# Side-chain substitutions in an antibody Fv directed at a phage tail tube protein

A surface built mainly from β-strands, with charged side chains scattered among nonpolar ones, poses a problem of balance: a binder has to cover the nonpolar patches while leaving each charge either paired or exposed to water. The site examined here, on a phage tail tube protein from Enterobacterales, was of this kind.

Target sequence: MSGNKHQGTATIRVNGQEYATLEGATFSPSGFEREVVKGAKVYGYREKPREATLDCKFPAGGEGSPAADEINTWTAVTIEFVADTGEVHMMTKAWSSEPASLDGGGDISAKFASATSTRVQ

Starting Fv: VH: QVQLVQSGAEVKKPGSSVKVSCKASGYTDDGYTISWVRQAPGQGLEYLGYIIMYYGRTNYNDKFKGRVTITADKSTSTAYMELSSLRSEDTAVYYCARDDNLDPDGLLDVWGQGTMVTVSS VL: DVVMTQSPLSLPVTLGQPASISCRSSQSFTTDYGDIFLYWFQQRPGQSPRRLIYKASNRDSGVPDRFSGSGSGTDFTLKISRVEAEDVGVYYCMQYLYIPETFGQGTKLEIK

Here is the predicted structure of the unmutated complex.
């Protein structure tokens, strides 16, 4: 359902550092996609994993913000996402999934993915 | 039951490379990560890196200066760790260990038997 | 990297007596919402490591209830209420919240 997308903030932990995102980060939890198996008889489903995703922004040049080229090197980070609703989700062994970029407002846009996410609150 | 079975002991000369295999057997799919950890004689545990089996994504401990390469063959459920430019201080037991991508509480819950790699002239 | 410091490094204990192992860290592993990414492993002589405790205080299946974990913030403790001969080995703490994962130096438990 489209209700699986969440808005909130995230904390990215990597190399012993923490980086907070701006408000309005968008999180989609991990899950499974179902593929219909068709045949001459009763068909069923098989499942394939769907990665969790985070779209977020950091303030450019601020204390506690990463540089865009630094984000692009991140192959493994730990993400704690807090939805505006108060739910908390973890993405473990997450990676930078698309090149980070500086937007027109001076913020750094970044995207992350992980094999799984877990709701912890 | 999931088991991790590693390749046998190896004796190598300095400057060569070694490739250790870790075969997962037991049930099911690619919903796990294989981590590599080593232990020099009389020393503690040292994390090398991991591979997320389903995605083929890796992460490496920077300490190894790009000398470690981790790969996987999904068709045989086997991960490989290759360490190049071997030095005498690379003499260690090399372990693989699994975590369950679907359960963050499943971190390093299954270990291989270890592979002794001896580097000597 | 997050530094994990165990104390003591060597722990001789009389059979049937309690044992306590400390793990201190350079950073907290407690998330803002109270999850604790601290783990304990046991390595018996000649064997692979085995996980004992996950998330600071939860025993793995098959781990005797004489083992318990506690702590928060930067200070963690593994306790054995009555040491048995099979408990001989090296005990490691490990953090998982910050990649790369890092281990303590290990605490060697021996019977006096």
């Amino acid at each position: 359902m489209s209700g699986n997308k969440h808005q909130g903030t995230a904390t990215i932990r990597v190399n012993g550092q923490e980086y907070a995102t701006l408000e309005g980060a968008t999180f989609s939890p991990s899950g499974f996609e179902r593929e219909v198996v068709k045949g001459a008889k009763v068909y069923g489903y098989r499942e394939k994993p769907r990665e969790a995703t985070l779209d977020c922004k950091f303030p450019a040049g601020g204390e506690g913000s990463p540089a865009a080229d630094e984000i692009n090197t991140w192959t493994a980070v730990t993400i704690e996402f807090v939805a505006d609703t108060g739910e908390v989700h973890m993405m473990t062994k997450a990676w930078s999934s698309e090149p980070a970029s500086l937007d027109g407002g001076g913020d750094i846009s970044a995207k992350f993915a992980s094999a799984t996410s877990t709701r912890v609150q | 039951q999931v088991q991790l079975v590693q390749s046998g002991a190896e004796v190598k000369k300095p400057g060569s490379s070694v490739k250790v295999s870790c075969k997962a057997s037991g049930y099911t799919d690619d919903g796990y990560t294989i981590s590599w950890v080593r232990q020099a004689p009389g020393q503690g545990l040292e994390y090398l890196g991991y591979i997320i089996m389903y995605y083929g994504r890796t992460n490496y401990n920077d300490k190894f200066k790009g000398r470690v390469t981790i790969t996987a063959d999904k068709s045989t459920s086997t991960a490989y760790m290759e360490l190049s430019s071997l030095r005498s201080e690379d003499t260690a037991v090399y372990y693989c260990a699994r975590d369950d991508n679907l359960d963050p509480d499943g971190l390093l819950d299954v270990w291989g038997q270890g592979t002794m790699v001896t580097v000597s002239s | 990297d997050v530094v994990m410091t165990q104390s003591p490094l060597s722990l001789p204990v009389t059979l049937g007596q309690p044992a306590s192992i400390s793990c201190r860290s350079s950073q907290s592993f407690t998330t803002d919402y109270g999850d604790i990414f601290l783990y304990w492993f046991q390595q018996r002589p000649g064997q692979s490591p085995r996980r004992l405790i996950y998330k600071a205080s939860n025993r793995d299946s098959g781990v005797p209830d004489r083992f318990s974990g506690s702590g928060s913030g930067t200070d963690f403790t593994l306790k054995i209420s009555r040491v048995e001969a099979e408990d001989v080995g090296v005990y490691y703490c490990m953090q998982y919240l910050y990649i790369p994962e890092t281990f303590g130096q290990g605490t060697k438990l021996e019977i006096k």

HC and LC denote the binder's heavy and light chains, and numbering is sequential along each chain. All structures and binding outcomes were computed rather than measured, with the rankings taken from a model's scoring of the interface.

In the starting design, HC Asp99 and LC Glu101 formed salt bridges with target Lys93. CDR-H2 covered target Trp95, while CDR-L1 lay over target Val88, Met90 and Val120. Each step was made on the running best and compared with it.

## 1. LC D35L

LC D35L left predicted binding essentially unchanged and was not kept. Both aspartate and leucine rested against target Val120. Leucine would seem the more natural neighbour for valine, but it found no additional partner.

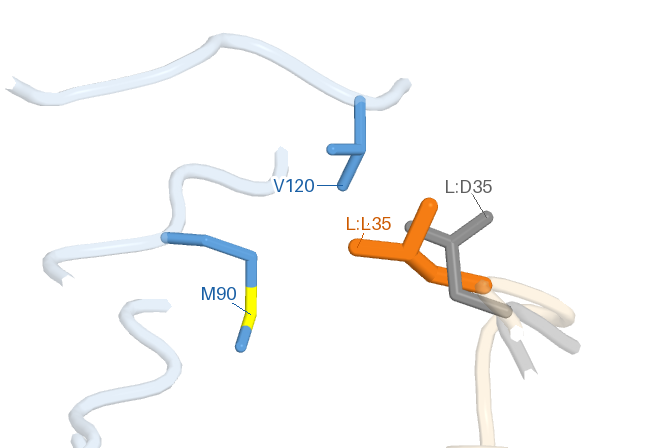
LC D35L near target Met90 and Val120, with the old side chain in gray, the new one in orange and target residues in blue. The close-ups each come from a single predicted structure, whose polar contacts are dashed; only those that persist from model to model count as bonds in the text.

## 2. HC Y54L, HC N59Q and LC F37T

The combination of HC Y54L, HC N59Q and LC F37T was predicted to bind far more weakly and was discarded. Previously, HC Tyr54 had contacted target Pro49, HC Asn59 had hydrogen-bonded to target Thr75, and LC Phe37 had leaned on target Met90. The variant could not be placed reliably on the target, and this step alone could not apportion the loss.

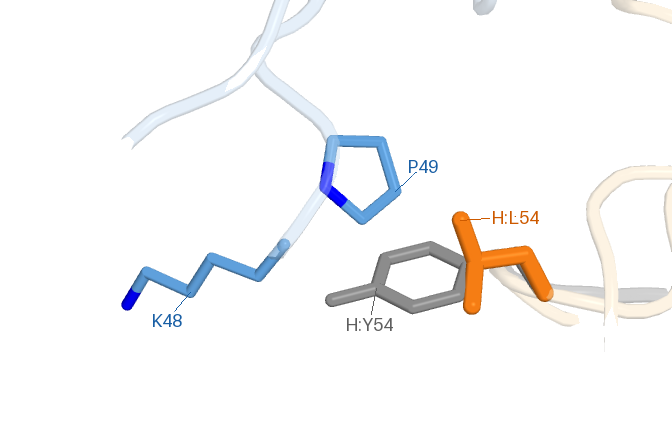
HC Y54L, overlaid on the earlier design's pose, with target Lys48 and Pro49.

## 3. HC N59Q

On its own, HC N59Q was far inferior by the score, so the starting design remained the running best. The asparagine had hydrogen-bonded to target Thr75 while sitting against target Ala76; with glutamine, no dependable binding geometry emerged. Both residues carry an amide, which suggests that the extra methylene was too much for a closely fitted contact. This substitution may also have sufficed to cause the loss in step 2.

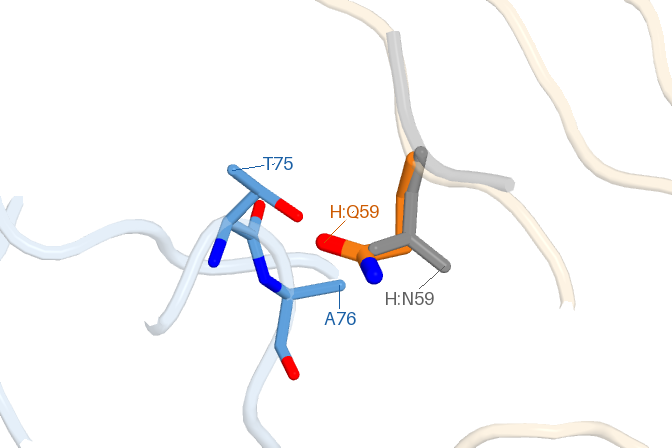
HC N59Q, overlaid on the earlier design's pose, with target Thr75 and Ala76.

## 4. HC Y55F, HC L107Y and LC L97N

Together, HC Y55F, HC L107Y and LC L97N were predicted to destabilize the complex greatly and were dropped. HC Tyr55 had lain against target Glu51, Trp95 and Ala115, the backbone of LC Leu97 had hydrogen-bonded to target Thr78, and HC Leu107 had lacked a consistent target partner. The variant's placement was too uncertain to reveal new contacts, and no single substitution could be blamed.

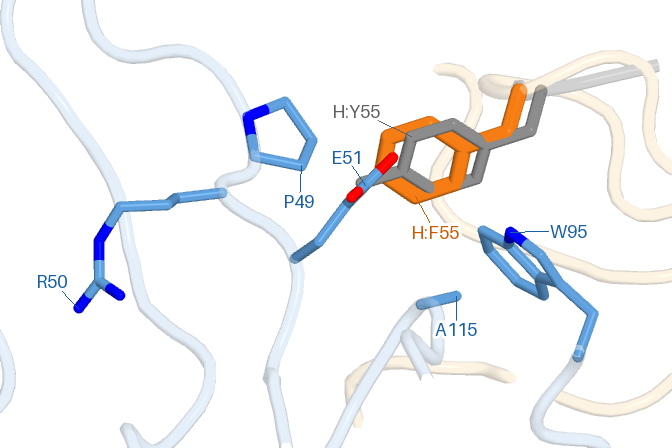
HC Y55F with target Glu51, Trp95 and Ala115.

## 5. LC Y96S

The LC Y96S variant was predicted to bind more tightly and became the running best. The tyrosine in CDR-L3 had hydrogen-bonded to target Thr92 and pressed against target Thr92 and Lys93, whereas serine only grazed target Thr78. These lost contacts do not explain the gain. One possibility is that the large ring had crowded the surroundings of the lysine.

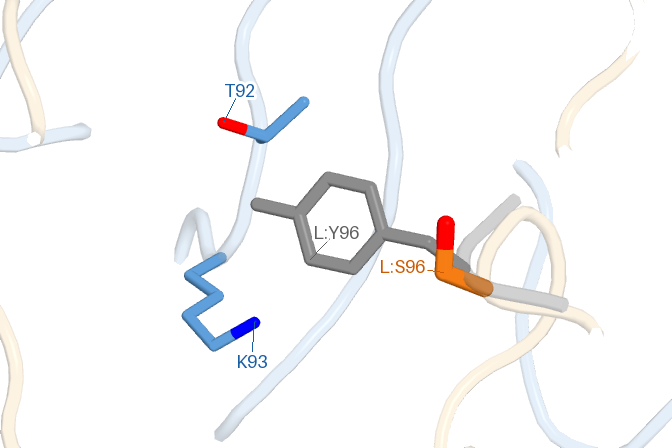
LC Y96S with target Thr92 and Lys93.

## 6. HC L102R

HC L102R was far superior by the score and was carried forward. This CDR-H3 leucine had touched target Phe32 in the starting design but held no persistent contact in the running best. Arginine lay against that phenylalanine and formed a salt bridge with target Glu47. Hydrogen bonds also appeared from HC Asn101 to target Thr116 and from LC Thr31 to target Glu80. Arginine probably suited the spot because one long side chain could meet both an aromatic ring and a carboxylate.

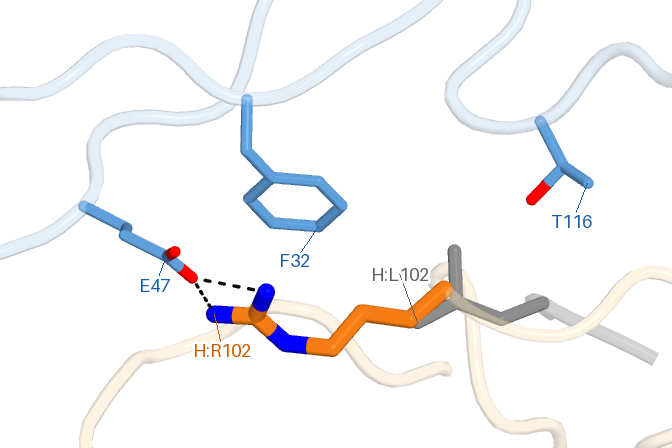
HC L102R with target Phe32, Glu47 and Thr116.

## 7. LC D35V

By the score, LC D35V was level with the running best, and it was not adopted. Valine settled against target Met90 and Val120, which aspartate only skimmed in this background. As with leucine in step 1, a nonpolar side chain here brought no evident benefit.

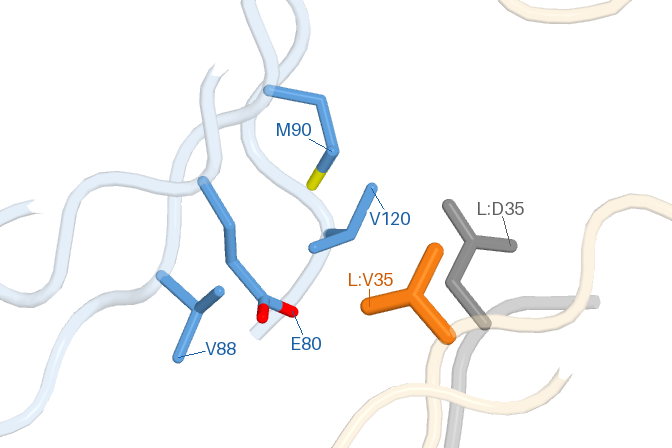
LC D35V with target Val88, Met90 and Val120.

## 8. HC D99E, LC D32R and LC I99A

HC D99E, LC D32R and LC I99A were jointly predicted to stabilize the complex, and all three entered the running best. HC Glu99 preserved the salt bridge with target Lys93. LC Asp32 had sat near the like charge of target Glu80, whereas its arginine replacement lightly touched target Gln121. LC Ala99 gave up the isoleucine's packing against target Ala76 and Lys93, retaining only marginal contact with the former.

Elsewhere, HC Tyr50 gained a hydrogen bond to the backbone of target Thr75, LC Thr31 met target Arg13, and LC Tyr98 met target Val14. Relief of charge repulsion plausibly contributed, but the three effects were not separated.

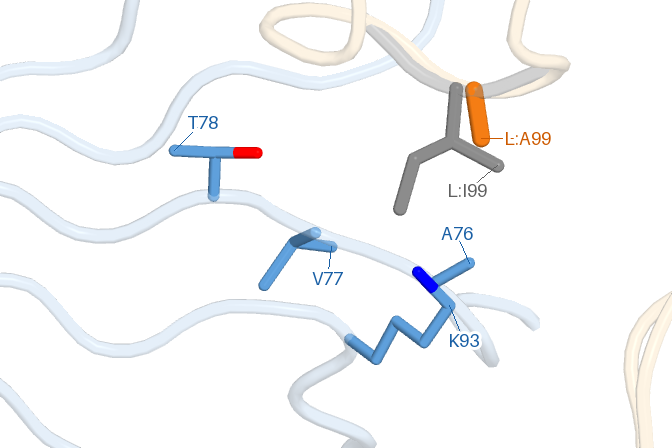
LC I99A with target Ala76, Thr78 and Lys93.

## 9. HC Y55N

Predicted binding held steady with HC Y55N, which was not retained. Tyrosine had hydrogen-bonded to the backbone and side chain of target Glu51 and covered target Trp95 and Ala115. Asparagine scarcely reached the glutamate and tryptophan, and HC Thr33 lost contact with target Lys93. However, neighbouring HC Tyr54 acquired a hydrogen bond to target Glu51 and packing against target Glu51 and Ala115, which may have compensated.

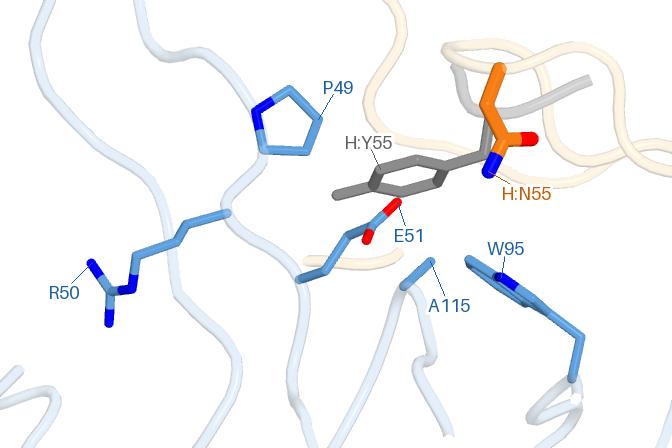
HC Y55N with target Glu51, Trp95 and Ala115.

## 10. LC R32L

With LC R32L, the Fv was predicted to bind more weakly, so arginine stayed. A glancing contact with target Gln121 gave way to an equally faint one with target Arg13. Although LC Tyr98 reached target Asn15, HC Tyr50 lost its hold on target Thr75 and Ala76, and HC Ile52 left target Trp95. Because arginine made so little direct contact, its value may have lain in its positive charge near acidic target residues such as Glu80.

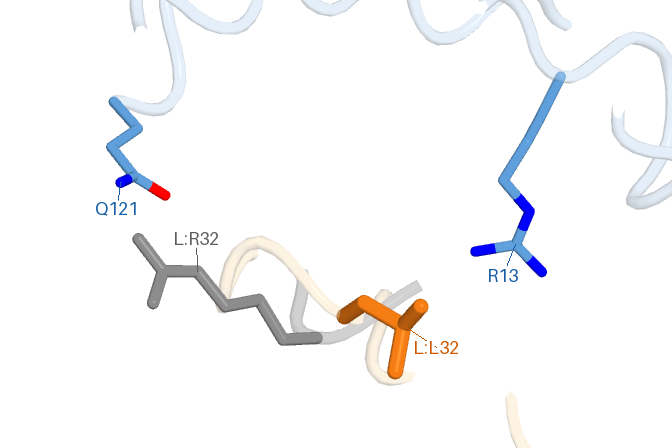
LC R32L with target Arg13 and Gln121.

## 11. LC L97I

LC L97I made no appreciable difference to the score, and leucine was kept. Both isomers lay against target Arg13 and Thr78 and made a backbone hydrogen bond to the threonine. Moving the branch point apparently disturbed neither interaction.

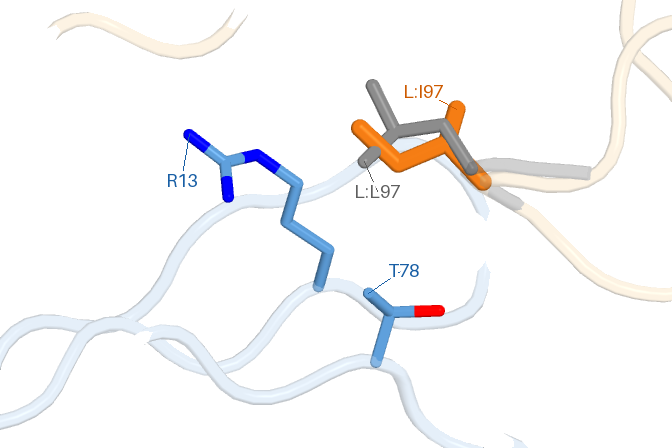
LC L97I with target Arg13 and Thr78.

## 12. LC R32Y

LC R32Y was inferior by the score and was set aside. Where arginine had brushed target Gln121, tyrosine rested on target Arg13, and other LC residues gained contacts with target Met90, Thr92 and Asn15. Yet HC Tyr50 again lost target Thr75 and Ala76, and HC Thr33 lost target Lys93. Both uncharged replacements thus coincided with lost HC contacts, suggesting that this position influenced how the whole Fv was seated.

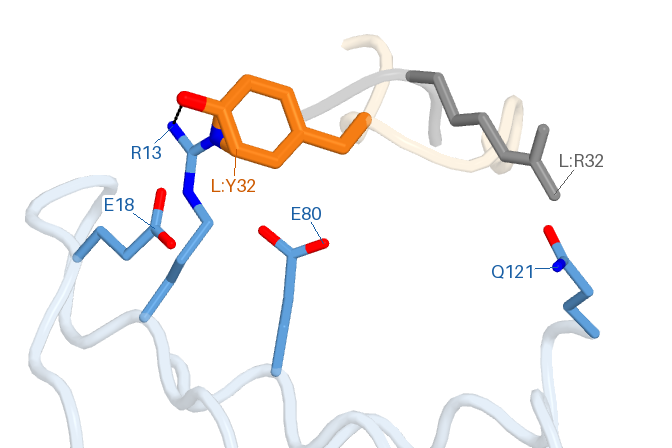
LC R32Y with target Arg13, Glu18, Glu80 and Gln121.

## 13. HC Y54W

HC Y54W was predicted to destabilize the complex and was not carried forward. Tyrosine had contacted target Pro49, while tryptophan also spread over target Arg50, Glu51 and Ala115. Meanwhile, HC Asn101 lost target Ala115 and LC Phe37 lost target Thr78. The larger ring may have won its contacts at the expense of better ones.

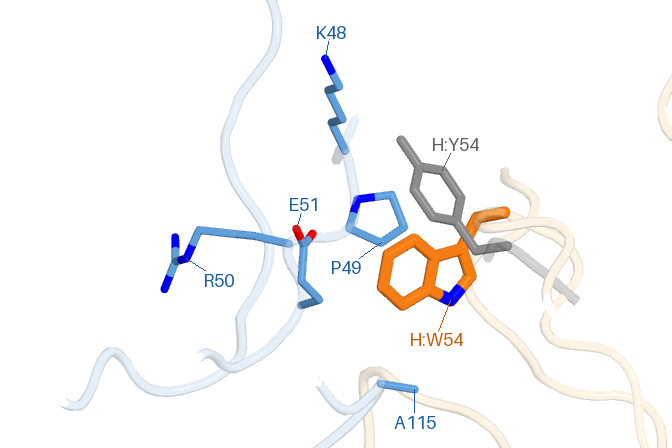
HC Y54W with target Pro49, Arg50, Glu51 and Ala115.

## 14. LC T30N

The LC T30N variant was predicted to bind about as tightly as the running best and did not replace it. Asparagine preserved threonine's hydrogen bond to target Glu18, packed against that residue, and added a backbone hydrogen bond to target Arg13. The additions may have done little more than replace interactions with water.

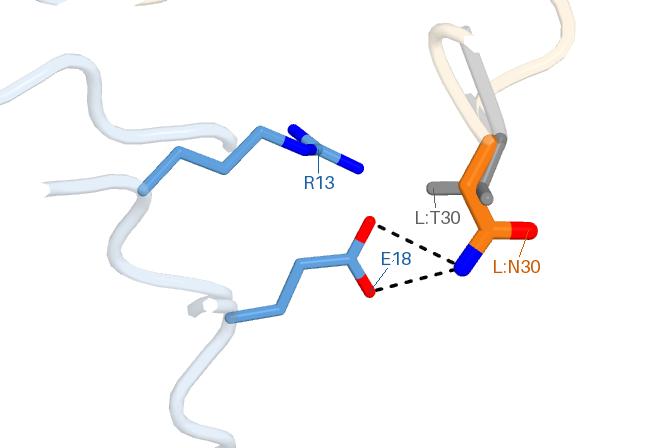
LC T30N with target Arg13 and Glu18.

## 15. LC Y98D

The score was largely indifferent to LC Y98D, and tyrosine remained. The ring's packing on target Arg13, Val14 and Gly16 was exchanged for hydrogen bonds to the backbone of target Asn15 and Gly16. LC Gln27 gained a hydrogen bond to target Arg13, while HC Thr33, HC Asn101 and LC Thr31 lost interactions. This target turn seemed to accept either an aromatic cover or a small hydrogen-bond acceptor.

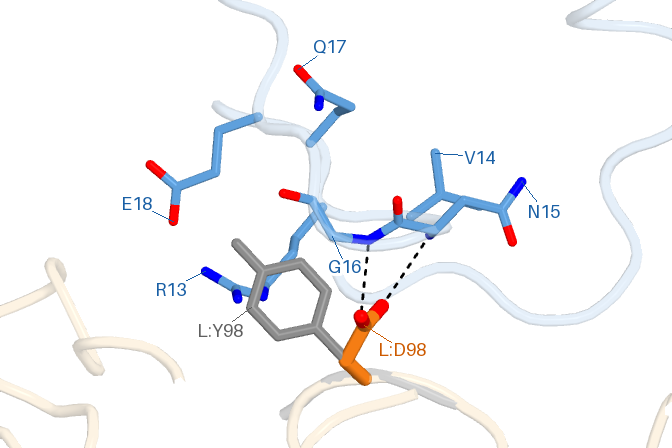
LC Y98D with target Arg13, Val14, Asn15 and Gly16.

## 16. HC Y50G

Weaker binding was predicted for HC Y50G, leaving the running best unchanged. Tyrosine had hydrogen-bonded to the backbone of target Thr75 and lain against target Ala76 and Lys93; glycine made no lasting contact. Nearby contacts were rearranged, with HC Ile52 reaching target Ala115 but HC Tyr55 leaving target Trp95 and Ala115. Removing the ring probably left a gap and loosened CDR-H2.

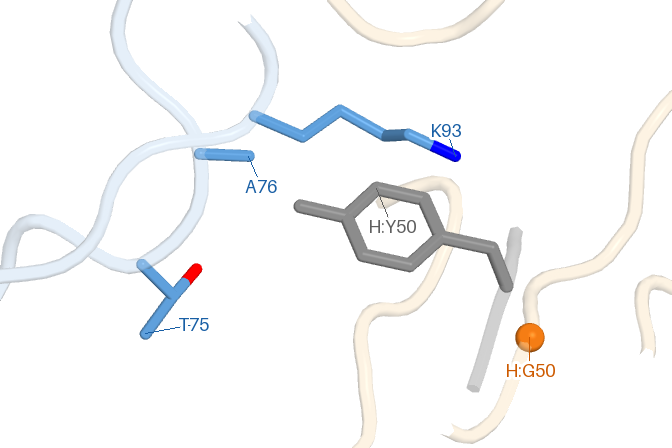
HC Y50G with target Thr75, Ala76 and Lys93.

## Final design and preferences of the site

The best design overall arose in step 8 and carried HC D99E and L102R with LC D32R, Y96S and I99A. It was predicted to bind far more tightly than the starting Fv, and its interface was modelled with confidence.

Final Fv: VH: QVQLVQSGAEVKKPGSSVKVSCKASGYTDDGYTISWVRQAPGQGLEYLGYIIMYYGRTNYNDKFKGRVTITADKSTSTAYMELSSLRSEDTAVYYCAREDNRDPDGLLDVWGQGTMVTVSS VL: DVVMTQSPLSLPVTLGQPASISCRSSQSFTTRYGDIFLYWFQQRPGQSPRRLIYKASNRDSGVPDRFSGSGSGTDFTLKISRVEAEDVGVYYCMQSLYAPETFGQGTKLEIK

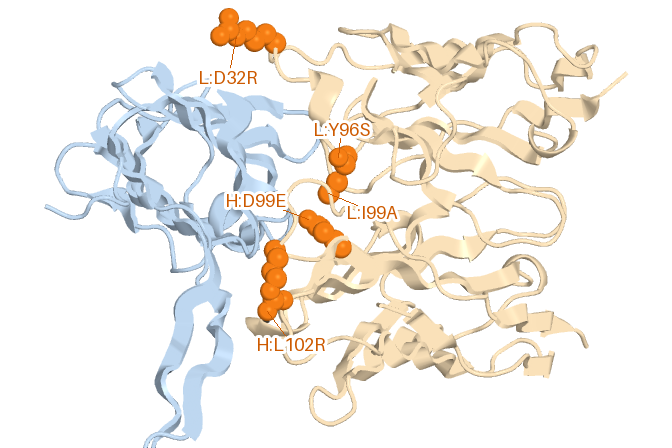
The final complex, with the target in pale blue, the binder in pale orange and side chains that differ from the start as orange spheres.

The predictions favored a long, positively charged side chain at HC 102, where arginine met target Phe32 and Glu47 and gave the largest gain. Around target Thr75, Ala76 and Lys93, they favored tyrosine at HC 50, the short amide of asparagine at HC 59, and serine over tyrosine at LC 96. At LC 32, arginine was preferred to leucine or tyrosine.

The best model also paired target Lys93 with acids at HC 99 and LC 101, and covered target Met90 with aromatic rings at LC 33 and LC 37, although none of these was tested alone. HC 55 and LC 30, 35, 97 and 98 tolerated the single substitutions tried without benefiting from them.

The predictions argued against lengthening HC Asn59, stripping the ring from HC Tyr50, enlarging HC Tyr54 to tryptophan or removing the charge of LC Arg32. Extra contact alone was a poor guide at this site, where the favored design combined complementary charges with side chains sized to their surroundings.